User: The target is a cell division protein from Spirochaetota.

Target sequence: MSNYFIEDKDKINTVLETETELEGELFFKTSLKIKGKFRGTIRTQGLLYVEKDAEVEADIIAKDLVISGIVKGNVLTTNKIEIEATGKLYGDIKTYKLKIADGVFFDGNCEMLSQDELEKLIQTENLKPNP

Starting antibody Fv, numbered sequentially along each chain: VH: QVQLVQSGAEVKKPGASVKVSCKASGYTFTFYSMSWVRQAPGQGLEWMGVINILLDIKYAQKLQGRVTMTTDTSTSTAYMELRSLRSDDTAVYYCARGTSYPMDVWGQGTTVTVSS VL: DIQMTQSPSSLSASVGDRVTITCRASEDIYDFLSWYQQKPGKAPKLLIYAADKLQTGVPSRFSGSGSGTDFTLTISSLQPEDFATYYCQQYNRGYTFGQGTKLEIK

Structure prediction before any mutation:
């Protein structure tokens, strides 16, 4: 995977390694890379990177999402989604910018929105777990 | 303990409306979708619609125009309103939580009886 | 809408029997298929998701198989508590239940 466009605020701070299998609710203020299997929901204020061979069965809200593995669920990104050549997405997308490589599998609807519209959707969603 | 608790049974006349509530506890309400499913006496399960975590709402085509699903995140409560009731709307109405996938937690059901 | 057809509509079996219930989708739904168990007067209970994955807390005598359009629920050794109605459900495009299979004690 070559992702050369990473800002300091979007640095990967957490990696779920290949042998990891988790189920639940994930909320991150920073960026996350998944190499293993996850089922549930994911919300991050940063970059979510789904590696090749990863399997994510989740609804996702992120700033940026890069898919090289399998995602089954609906996705909202406030900035962009990029689906790499090995990526597969089963579900609907709401995003500001969409980048799809050749060879991608995508089965779902895509709605392109302004960043203001996306931020308003995030504000009507409670992104924080209850204390 | 993850729990969905629904409002009590209702008896309605044809042409009226019913609004069923579903109060969630034991999980982060906004992290999951909520579906509504009904079951007429002696019949199978019929999916009615879903409101997902992106606030997209999909209704079963059969019910489009007569059903409204909403949530109140401050009380962790989902609502389903069915308008212009007919006798064949007599059923037990369930709320059910899920992600984009299966309905893993169900409410106890709310019996709605529509009779003249 | 995607239609789901279960077979059989009902069957009778004895404790200890191996039971198989099938479900057919009107179009390709990949592995987006769930199985539910419902006892009279109770809400349904999720058994199987993603065609073959066992929900937490469900006994291992339950198993699922299939992909595409043809799916099977198997109970390897029927127990007294397994007499119920079983539903399949697709979740590829919207959600559609099969009509149900009633499993009765013989």
């Amino acid at each position: 995977m070559s992702n050369y466009f990473i800002e300091d605020k979007d640095k990967i701070n957490t990696v779920l390694e290949t042998e990891t299998e988790l189920e639940g609710e994930l909320f991150f203020k920073t960026s996350l890379k998944i190499k293993g299997k996850f089922r549930g929901t994911i919300r991050t204020q940063g970059l979510l990177y789904v590696e090749k061979d990863a399997e994510v069965e989740a609804d996702i809200i992120a700033k940026d999402l890069v898919i090289s593995g399998i995602v089954k669920g609906n996705v909202l990104t406030t900035n962009k989604i990029e689906i790499e050549a090995t990526g597969k997405l089963y579900g609907d997308i709401k995003t500001y910018k969409l980048k799809i490589a050749d060879g991608v599998f995508f089965d779902g609807n895509c709605e392109m929105l302004s960043q203001d519209e996306l931020e308003k959707l995030i504000q009507t969603e409670n992104l924080k777990p209850n204390p | 303990q993850v729990q969905l608790v629904q409002s009590g049974a209702e008896v309605k006349k044809p042409g009226a409306s019913v609004k069923v509530s579903c109060k969630a506890s034991g999980y982060t309400f906004t992290f999951y979708s909520m579906s509504w499913v009904r079951q007429a006496p002696g019949q199978g399960l019929e999916w009615m619609g879903v409101i997902n975590i992106l606030l997209d709402i999909k209704y079963a085509q059969k019910l489009q125009g007569r059903v409204t699903m909403t949530t109140d995140t401050s009380t962790s409560t989902a609502y389903m309103e069915l308008r212009s009731l007919r006798s064949d709307d007599t059923a037990v109405y369930y709320c059910a939580r899920g992600t984009s996938y299966p309905m893993d937690v169900w409410g106890q059901g709310t019996t709605v009886t529509v009779s003249s | 809408d995607i239609q789901m057809t279960q077979s059989p509509s009902s069957l009778s079996a004895s404790v200890g029997d191996r039971v198989t219930i099938t479900c057919r989708a009107s179009e390709d739904i990949y592995d987006f298929l769930s199985w539910y168990q419902q006892k009279p007067g109770k809400a349904p209970k999720l058994l199987i998701y993603a065609a073959d994955k066992l929900q937490t807390g469900v006994p291992s005598r339950f198993s699922g198989s299939g992909s595409g359009t043809d799916f099977t629920l198997t109970i390897s050794s029927l127990q007294p508590e397994d007499f119920a109605t079983y539903y399949c459900q697709q979740y590829n495009r919207g959600y559609t239940f099969g009509q149900g299979t009633k499993l009765e004690i013989k």

Advisor: Every structure and binding effect discussed here is computed, not measured.

User: What does heavy-chain N52Y/L54I do?

Advisor: It is predicted to be neutral. The pose shifts, and heavy-chain Ile54 lies against target Arg43, Ile61 and Asn126, where leucine met Ile61, Asn74 and Leu76. Tyr52, like the asparagine, only grazes the target. The parent sequence stays.

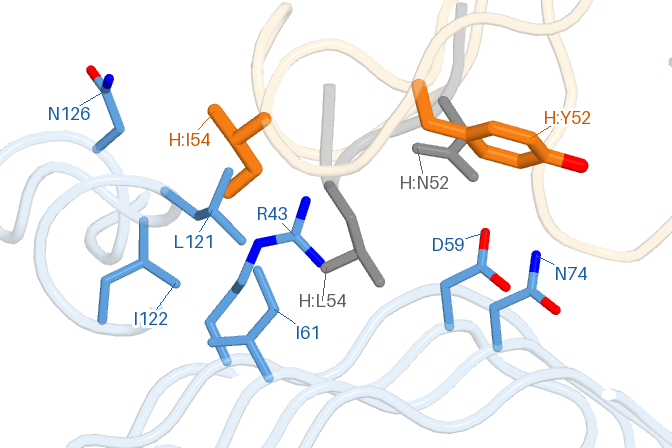
Heavy-chain N52Y/L54I near target Arg43, Ile61 and Asn126, with the old binder overlaid on the new pose, old side chains gray, new ones orange and target residues blue. The close-ups each come from a single predicted structure, whose polar contacts are dashed; a bond that most other predictions lack is treated as absent in the text.

User: And heavy-chain K58H with light-chain D31E?

Advisor: The predicted effect is negligible, so neither is kept. In a different pose, heavy-chain His58 trades a salt bridge with target Asp92 for contact with Thr124, and light-chain Glu31 loses the bridge to target Lys72. The contacts don't explain why this costs so little.

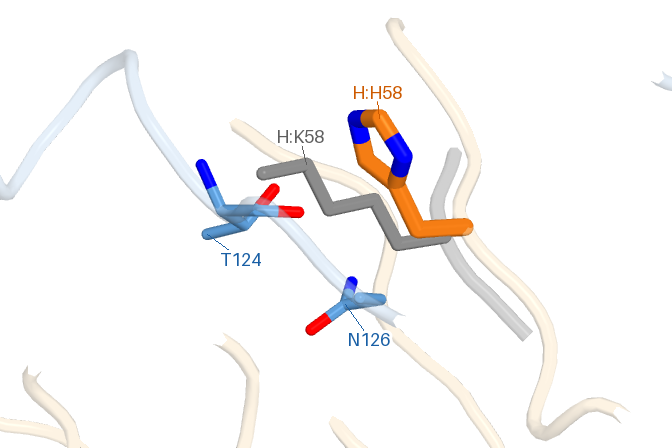
Heavy-chain K58H near target Thr124 and Asn126, with the old binder overlaid on the new pose.

User: How does heavy-chain T28K/F31R fare?

Advisor: The modelled interface deteriorates. Heavy-chain Phe31 covers target Glu25, Thr41 and Arg43, whereas Arg31 keeps only Thr41, perhaps repelled by Arg43. Lys28 still hydrogen-bonds to target Glu25, through its backbone. The pair is dropped.

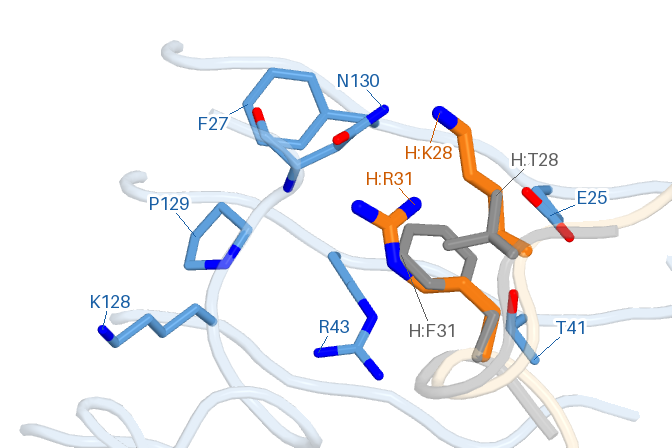
Heavy-chain T28K/F31R beside target Glu25, Thr41 and Arg43.

User: What about heavy-chain L55E/S100G?

Advisor: This is a large predicted loss, and it is discarded. In the parent sequence, heavy-chain Ser100 hydrogen-bonds to target Asp59 and Leu55 brushes Thr124. The variant cannot be placed reliably on the target, so contacts offer no explanation.

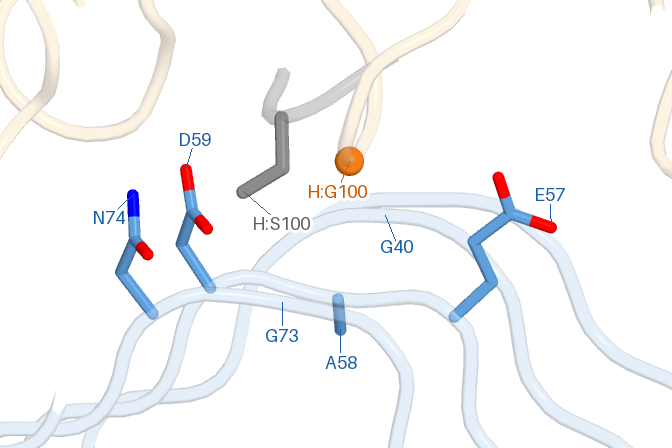
Heavy-chain S100G with target Glu57, Ala58 and Asp59.

User: What happens with heavy-chain L54Y/S100A?

Advisor: The modelled interface improves, and this becomes the parent sequence. Heavy-chain Tyr54 keeps target Ile61 and exchanges Asn74 and Leu76 for helical Ile122, a plausible partner for an aromatic ring. Ala100 gives up serine's hydrogen bonds to target Asp59 and rests on Ala58. Either replacement could be responsible.

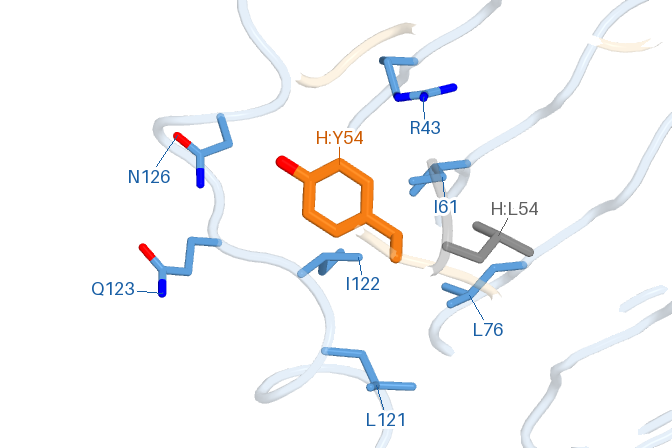
Heavy-chain L54Y among target Ile61, Leu76 and Ile122.

User: And heavy-chain L55F with light-chain N92Y?

Advisor: The pair is predicted to be beneficial and is carried forward. Heavy-chain Leu55 meets target Leu76 and Lys94, while Phe55 spreads across Asp59, Asn74, Val75 and Leu76. Light-chain Asn92 has no lasting contact, but Tyr92 hydrogen-bonds to target Asp107, taking over from light-chain Tyr30. Both rings may help by covering more surface.

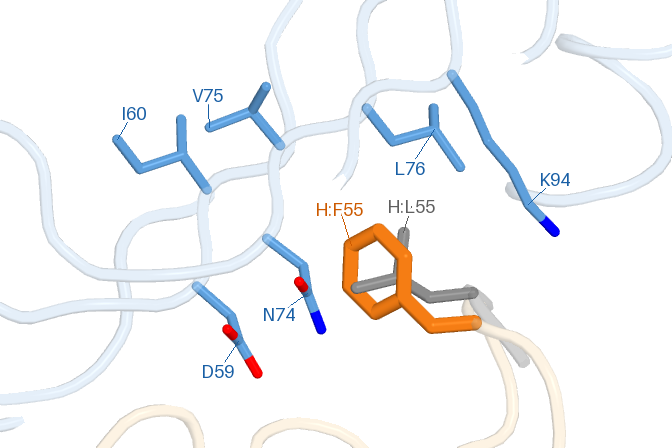
Heavy-chain L55F against target Asp59, Asn74, Val75 and Leu76.

User: What comes of heavy-chain Y27V with light-chain Y49H?

Advisor: Predicted binding hardly changes, so the parent sequence stands. Heavy-chain Val27 retains the hydrogen bond to target Asn130, which uses the binder's backbone. Light-chain His49 stays against target Arg39 and adds a hydrogen bond to Glu57, but light-chain Gln55 loses its bond to Arg39.

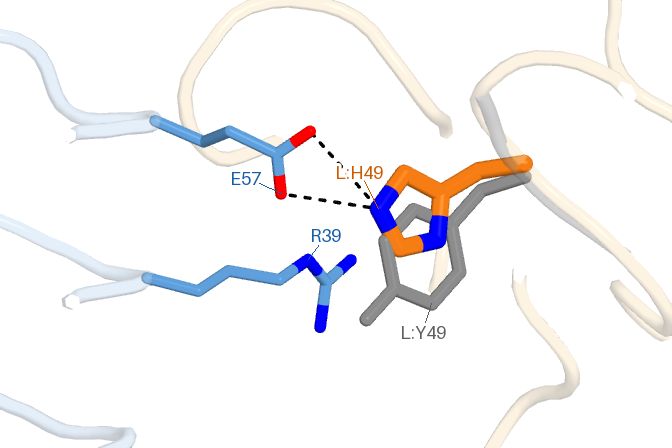
Light-chain Y49H beside target Arg39 and Glu57.

User: How about heavy-chain F29M/A100V?

Advisor: It is predicted to weaken binding and is not kept. Heavy-chain Val100 presses on target Glu57, Ala58, Lys72 and Gly73, in a spot alanine only skims, while Met29 loses a faint contact with Asn130. Heavy-chain residues 27, 30 and 31 lose hydrogen bonds. Valine may crowd the site, or methionine may unsettle CDR-H1.

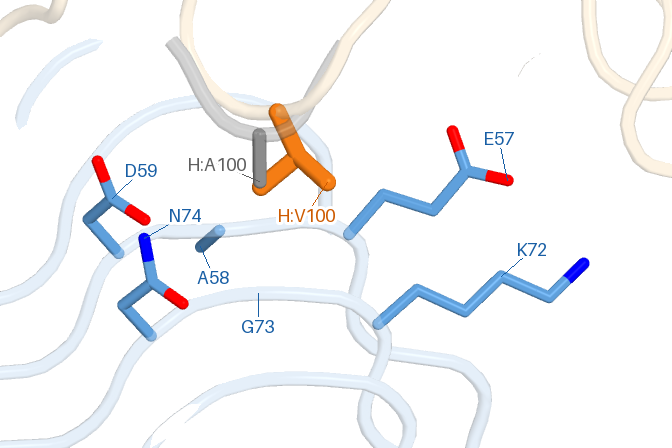
Heavy-chain A100V among target Glu57, Ala58, Lys72 and Gly73.

User: What does heavy-chain F55W/Y101M do?

Advisor: The modelled interface holds level. Heavy-chain Trp55 adds target Ile61 and Lys94 to phenylalanine's contacts, while Met101 loses tyrosine's hold on Arg39 and Gly40. The effects may cancel, and the parent sequence remains.

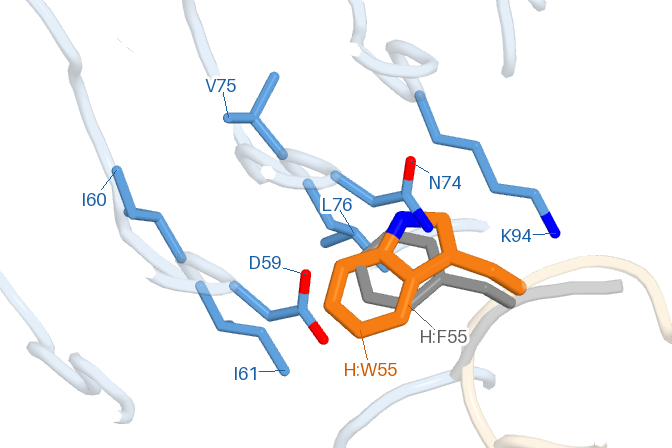
Heavy-chain F55W against target Ile61, Asn74, Leu76 and Lys94.

User: And heavy-chain Y54H with light-chain T56R?

Advisor: These are predicted to be neutral, and neither is adopted. Heavy-chain His54 keeps target Ile61 and Ile122, bonding to the latter's backbone, but loses tyrosine's contacts with Arg43, Leu121 and Lys94. Light-chain Arg56 turns a glancing contact with target Glu23 into a salt bridge, possibly compensating.

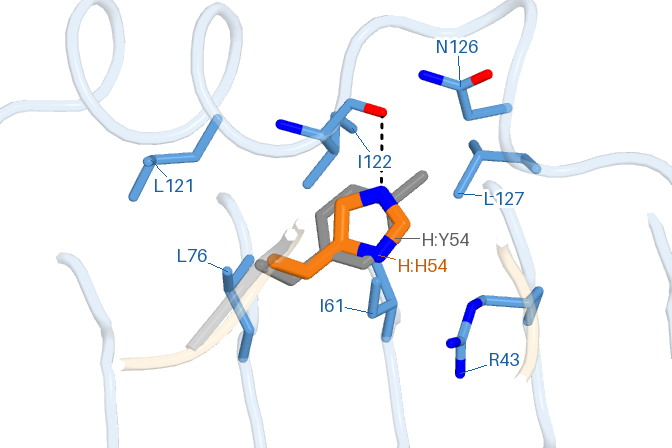
Heavy-chain Y54H near target Ile61, Leu121 and Ile122.

User: What about light-chain F32Y/Y92N?

Advisor: The predicted effect is strongly negative, so the pair is set aside. Light-chain Tyr32 keeps target Lys72 but loses Tyr90. Asn92 abandons target Asp107 for a backbone hydrogen bond to Lys72. Losing both the Tyr90 and Asp107 contacts probably matters, though their shares are unknown.

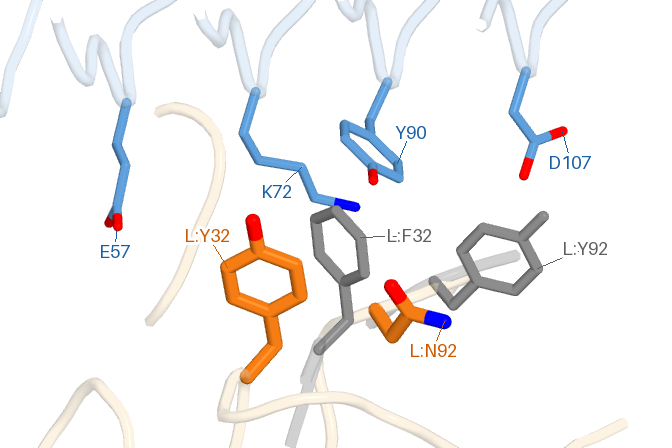
Light-chain F32Y/Y92N near target Lys72, Tyr90 and Asp107.

User: How does heavy-chain Y101R with light-chain Y49K fare?

Advisor: There is no clear predicted gain or loss, and the parent sequence is retained. Heavy-chain Arg101 leaves target Arg39 and Gly40 and just grazes Asn74, Tyr90 and Gly91. Light-chain Lys49 forms a salt bridge with target Glu23, but puts a positive charge beside Arg39, where tyrosine lay.

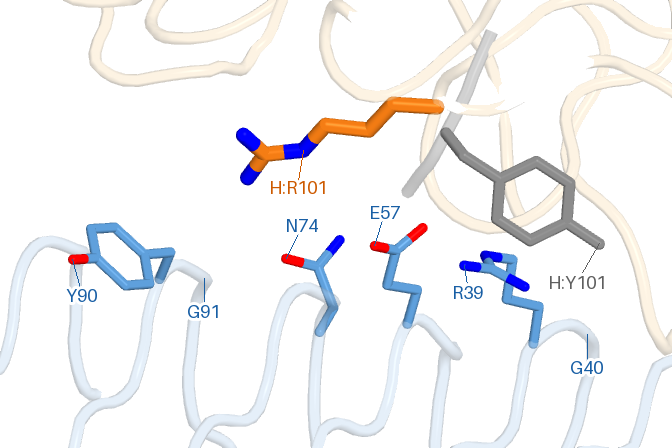
Heavy-chain Y101R with target Arg39, Gly40, Asn74 and Tyr90.

User: What happens with heavy-chain Y54G/F55G?

Advisor: It is predicted to be deleterious and is dropped. Removing the rings forfeits their packing, including on target Ile61, Leu76, Leu121 and Ile122. Both glycines make backbone hydrogen bonds to target Glu125, apparently a poor substitute for nonpolar contact.

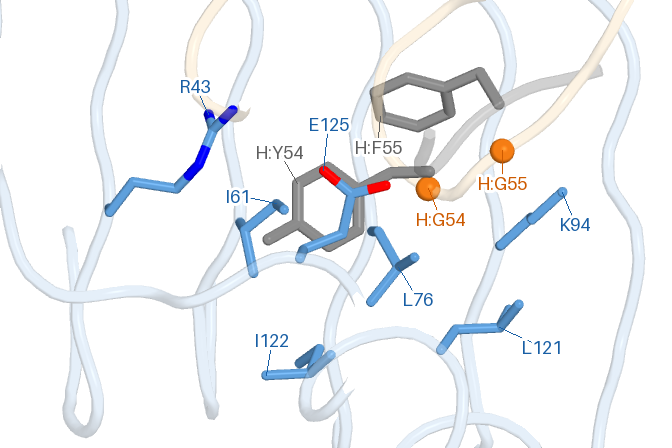
Heavy-chain Y54G/F55G near target Ile61, Leu76, Ile122 and Glu125.

User: And heavy-chain T99I/Y101F with light-chain F32I?

Advisor: This variant is predicted to strengthen binding and becomes the parent sequence. Heavy-chain Thr99 scarcely meets the target, whereas Ile99 takes over target Arg39 and Gly40 as Phe101 moves to Gly73 and Asn74. Light-chain Ile32 releases target Lys72 but keeps Tyr90. Nonpolar side chains may suit these glycines' exposed backbone, though no replacement can be credited alone.

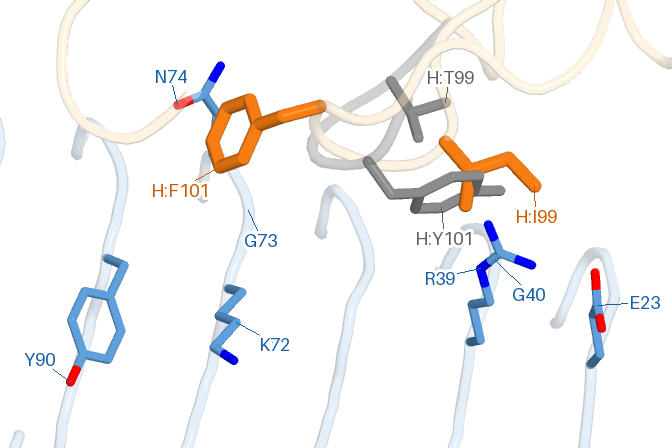
Heavy-chain T99I/Y101F against target Arg39, Gly40, Gly73 and Asn74.

User: What does heavy-chain Y27S/F31Y/D56Q do?

Advisor: The modelled interface deteriorates sharply, so none is kept. Heavy-chain Tyr31 holds target Thr41 and Arg43 but loses phenylalanine's contacts with Glu25 and the Leu127 to Pro129 loop. Gln56 forfeits a salt bridge with target Lys94, Ser27 loses faint contacts, and Thr28 releases target Pro129 and Asn130. Several losses may add up.

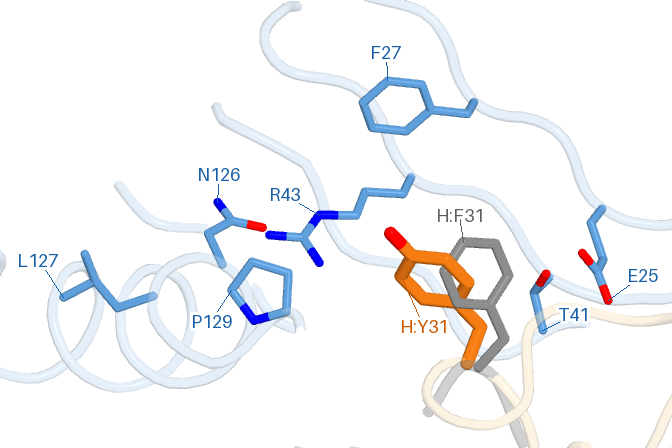
Heavy-chain F31Y near target Glu25, Thr41, Arg43 and Pro129.

User: Which sequence is best overall?

Advisor: The one carrying heavy-chain L54Y/L55F/T99I/S100A/Y101F and light-chain F32I/N92Y. Its interface is confidently modelled and represents a large predicted gain over the start.

Final sequence: VH: QVQLVQSGAEVKKPGASVKVSCKASGYTFTFYSMSWVRQAPGQGLEWMGVINIYFDIKYAQKLQGRVTMTTDTSTSTAYMELRSLRSDDTAVYYCARGIAFPMDVWGQGTTVTVSS VL: DIQMTQSPSSLSASVGDRVTITCRASEDIYDILSWYQQKPGKAPKLLIYAADKLQTGVPSRFSGSGSGTDFTLTISSLQPEDFATYYCQQYYRGYTFGQGTKLEIK

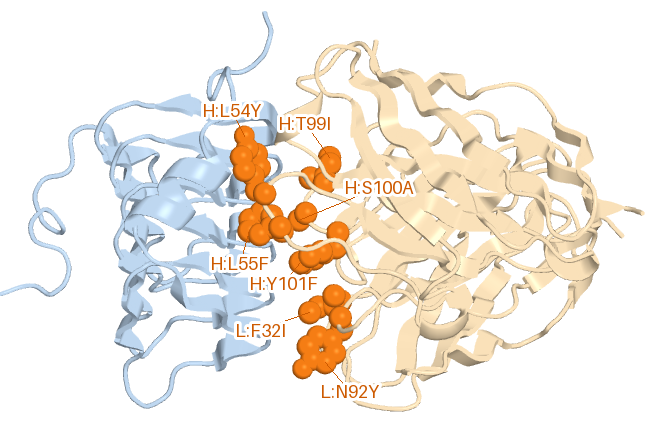
The whole final complex, with the target pale blue, the binder pale orange and side chains that differ from the start as orange spheres.

User: What does this target want from a binder?

Advisor: The predictions favor aromatic and nonpolar packing, supported by polar contacts, although every variant combines replacements, so individual preferences are inferred.

On the heavy chain, they favor Phe31 against target Glu25, Thr41, Arg43 and the C-terminal loop, with Thr28 and Tyr32 bonding to Glu25. Rings suit position 54, over target Ile61, Leu121 and Ile122, and position 55, over Asn74 to Leu76. In CDR-H3, they favor Ile99 on target Arg39 and Gly40, a small Ala100, and Phe101, though position 101 appears tolerant.

On the light chain, they favor a nonpolar residue 32 on target Tyr90, and Tyr92 bonding to target Asp107. Salt bridges link heavy-chain Asp56 to target Lys94 and light-chain Arg93 to target Asp107, but variants adding a bridge to target Glu23 bring no predicted gain.

Replacements to avoid, since they appear only in predicted losses, include arginine or tyrosine at heavy-chain 31, glycines at 54 and 55, glutamate at 55, glycine or valine at 100, and light-chain F32Y/Y92N.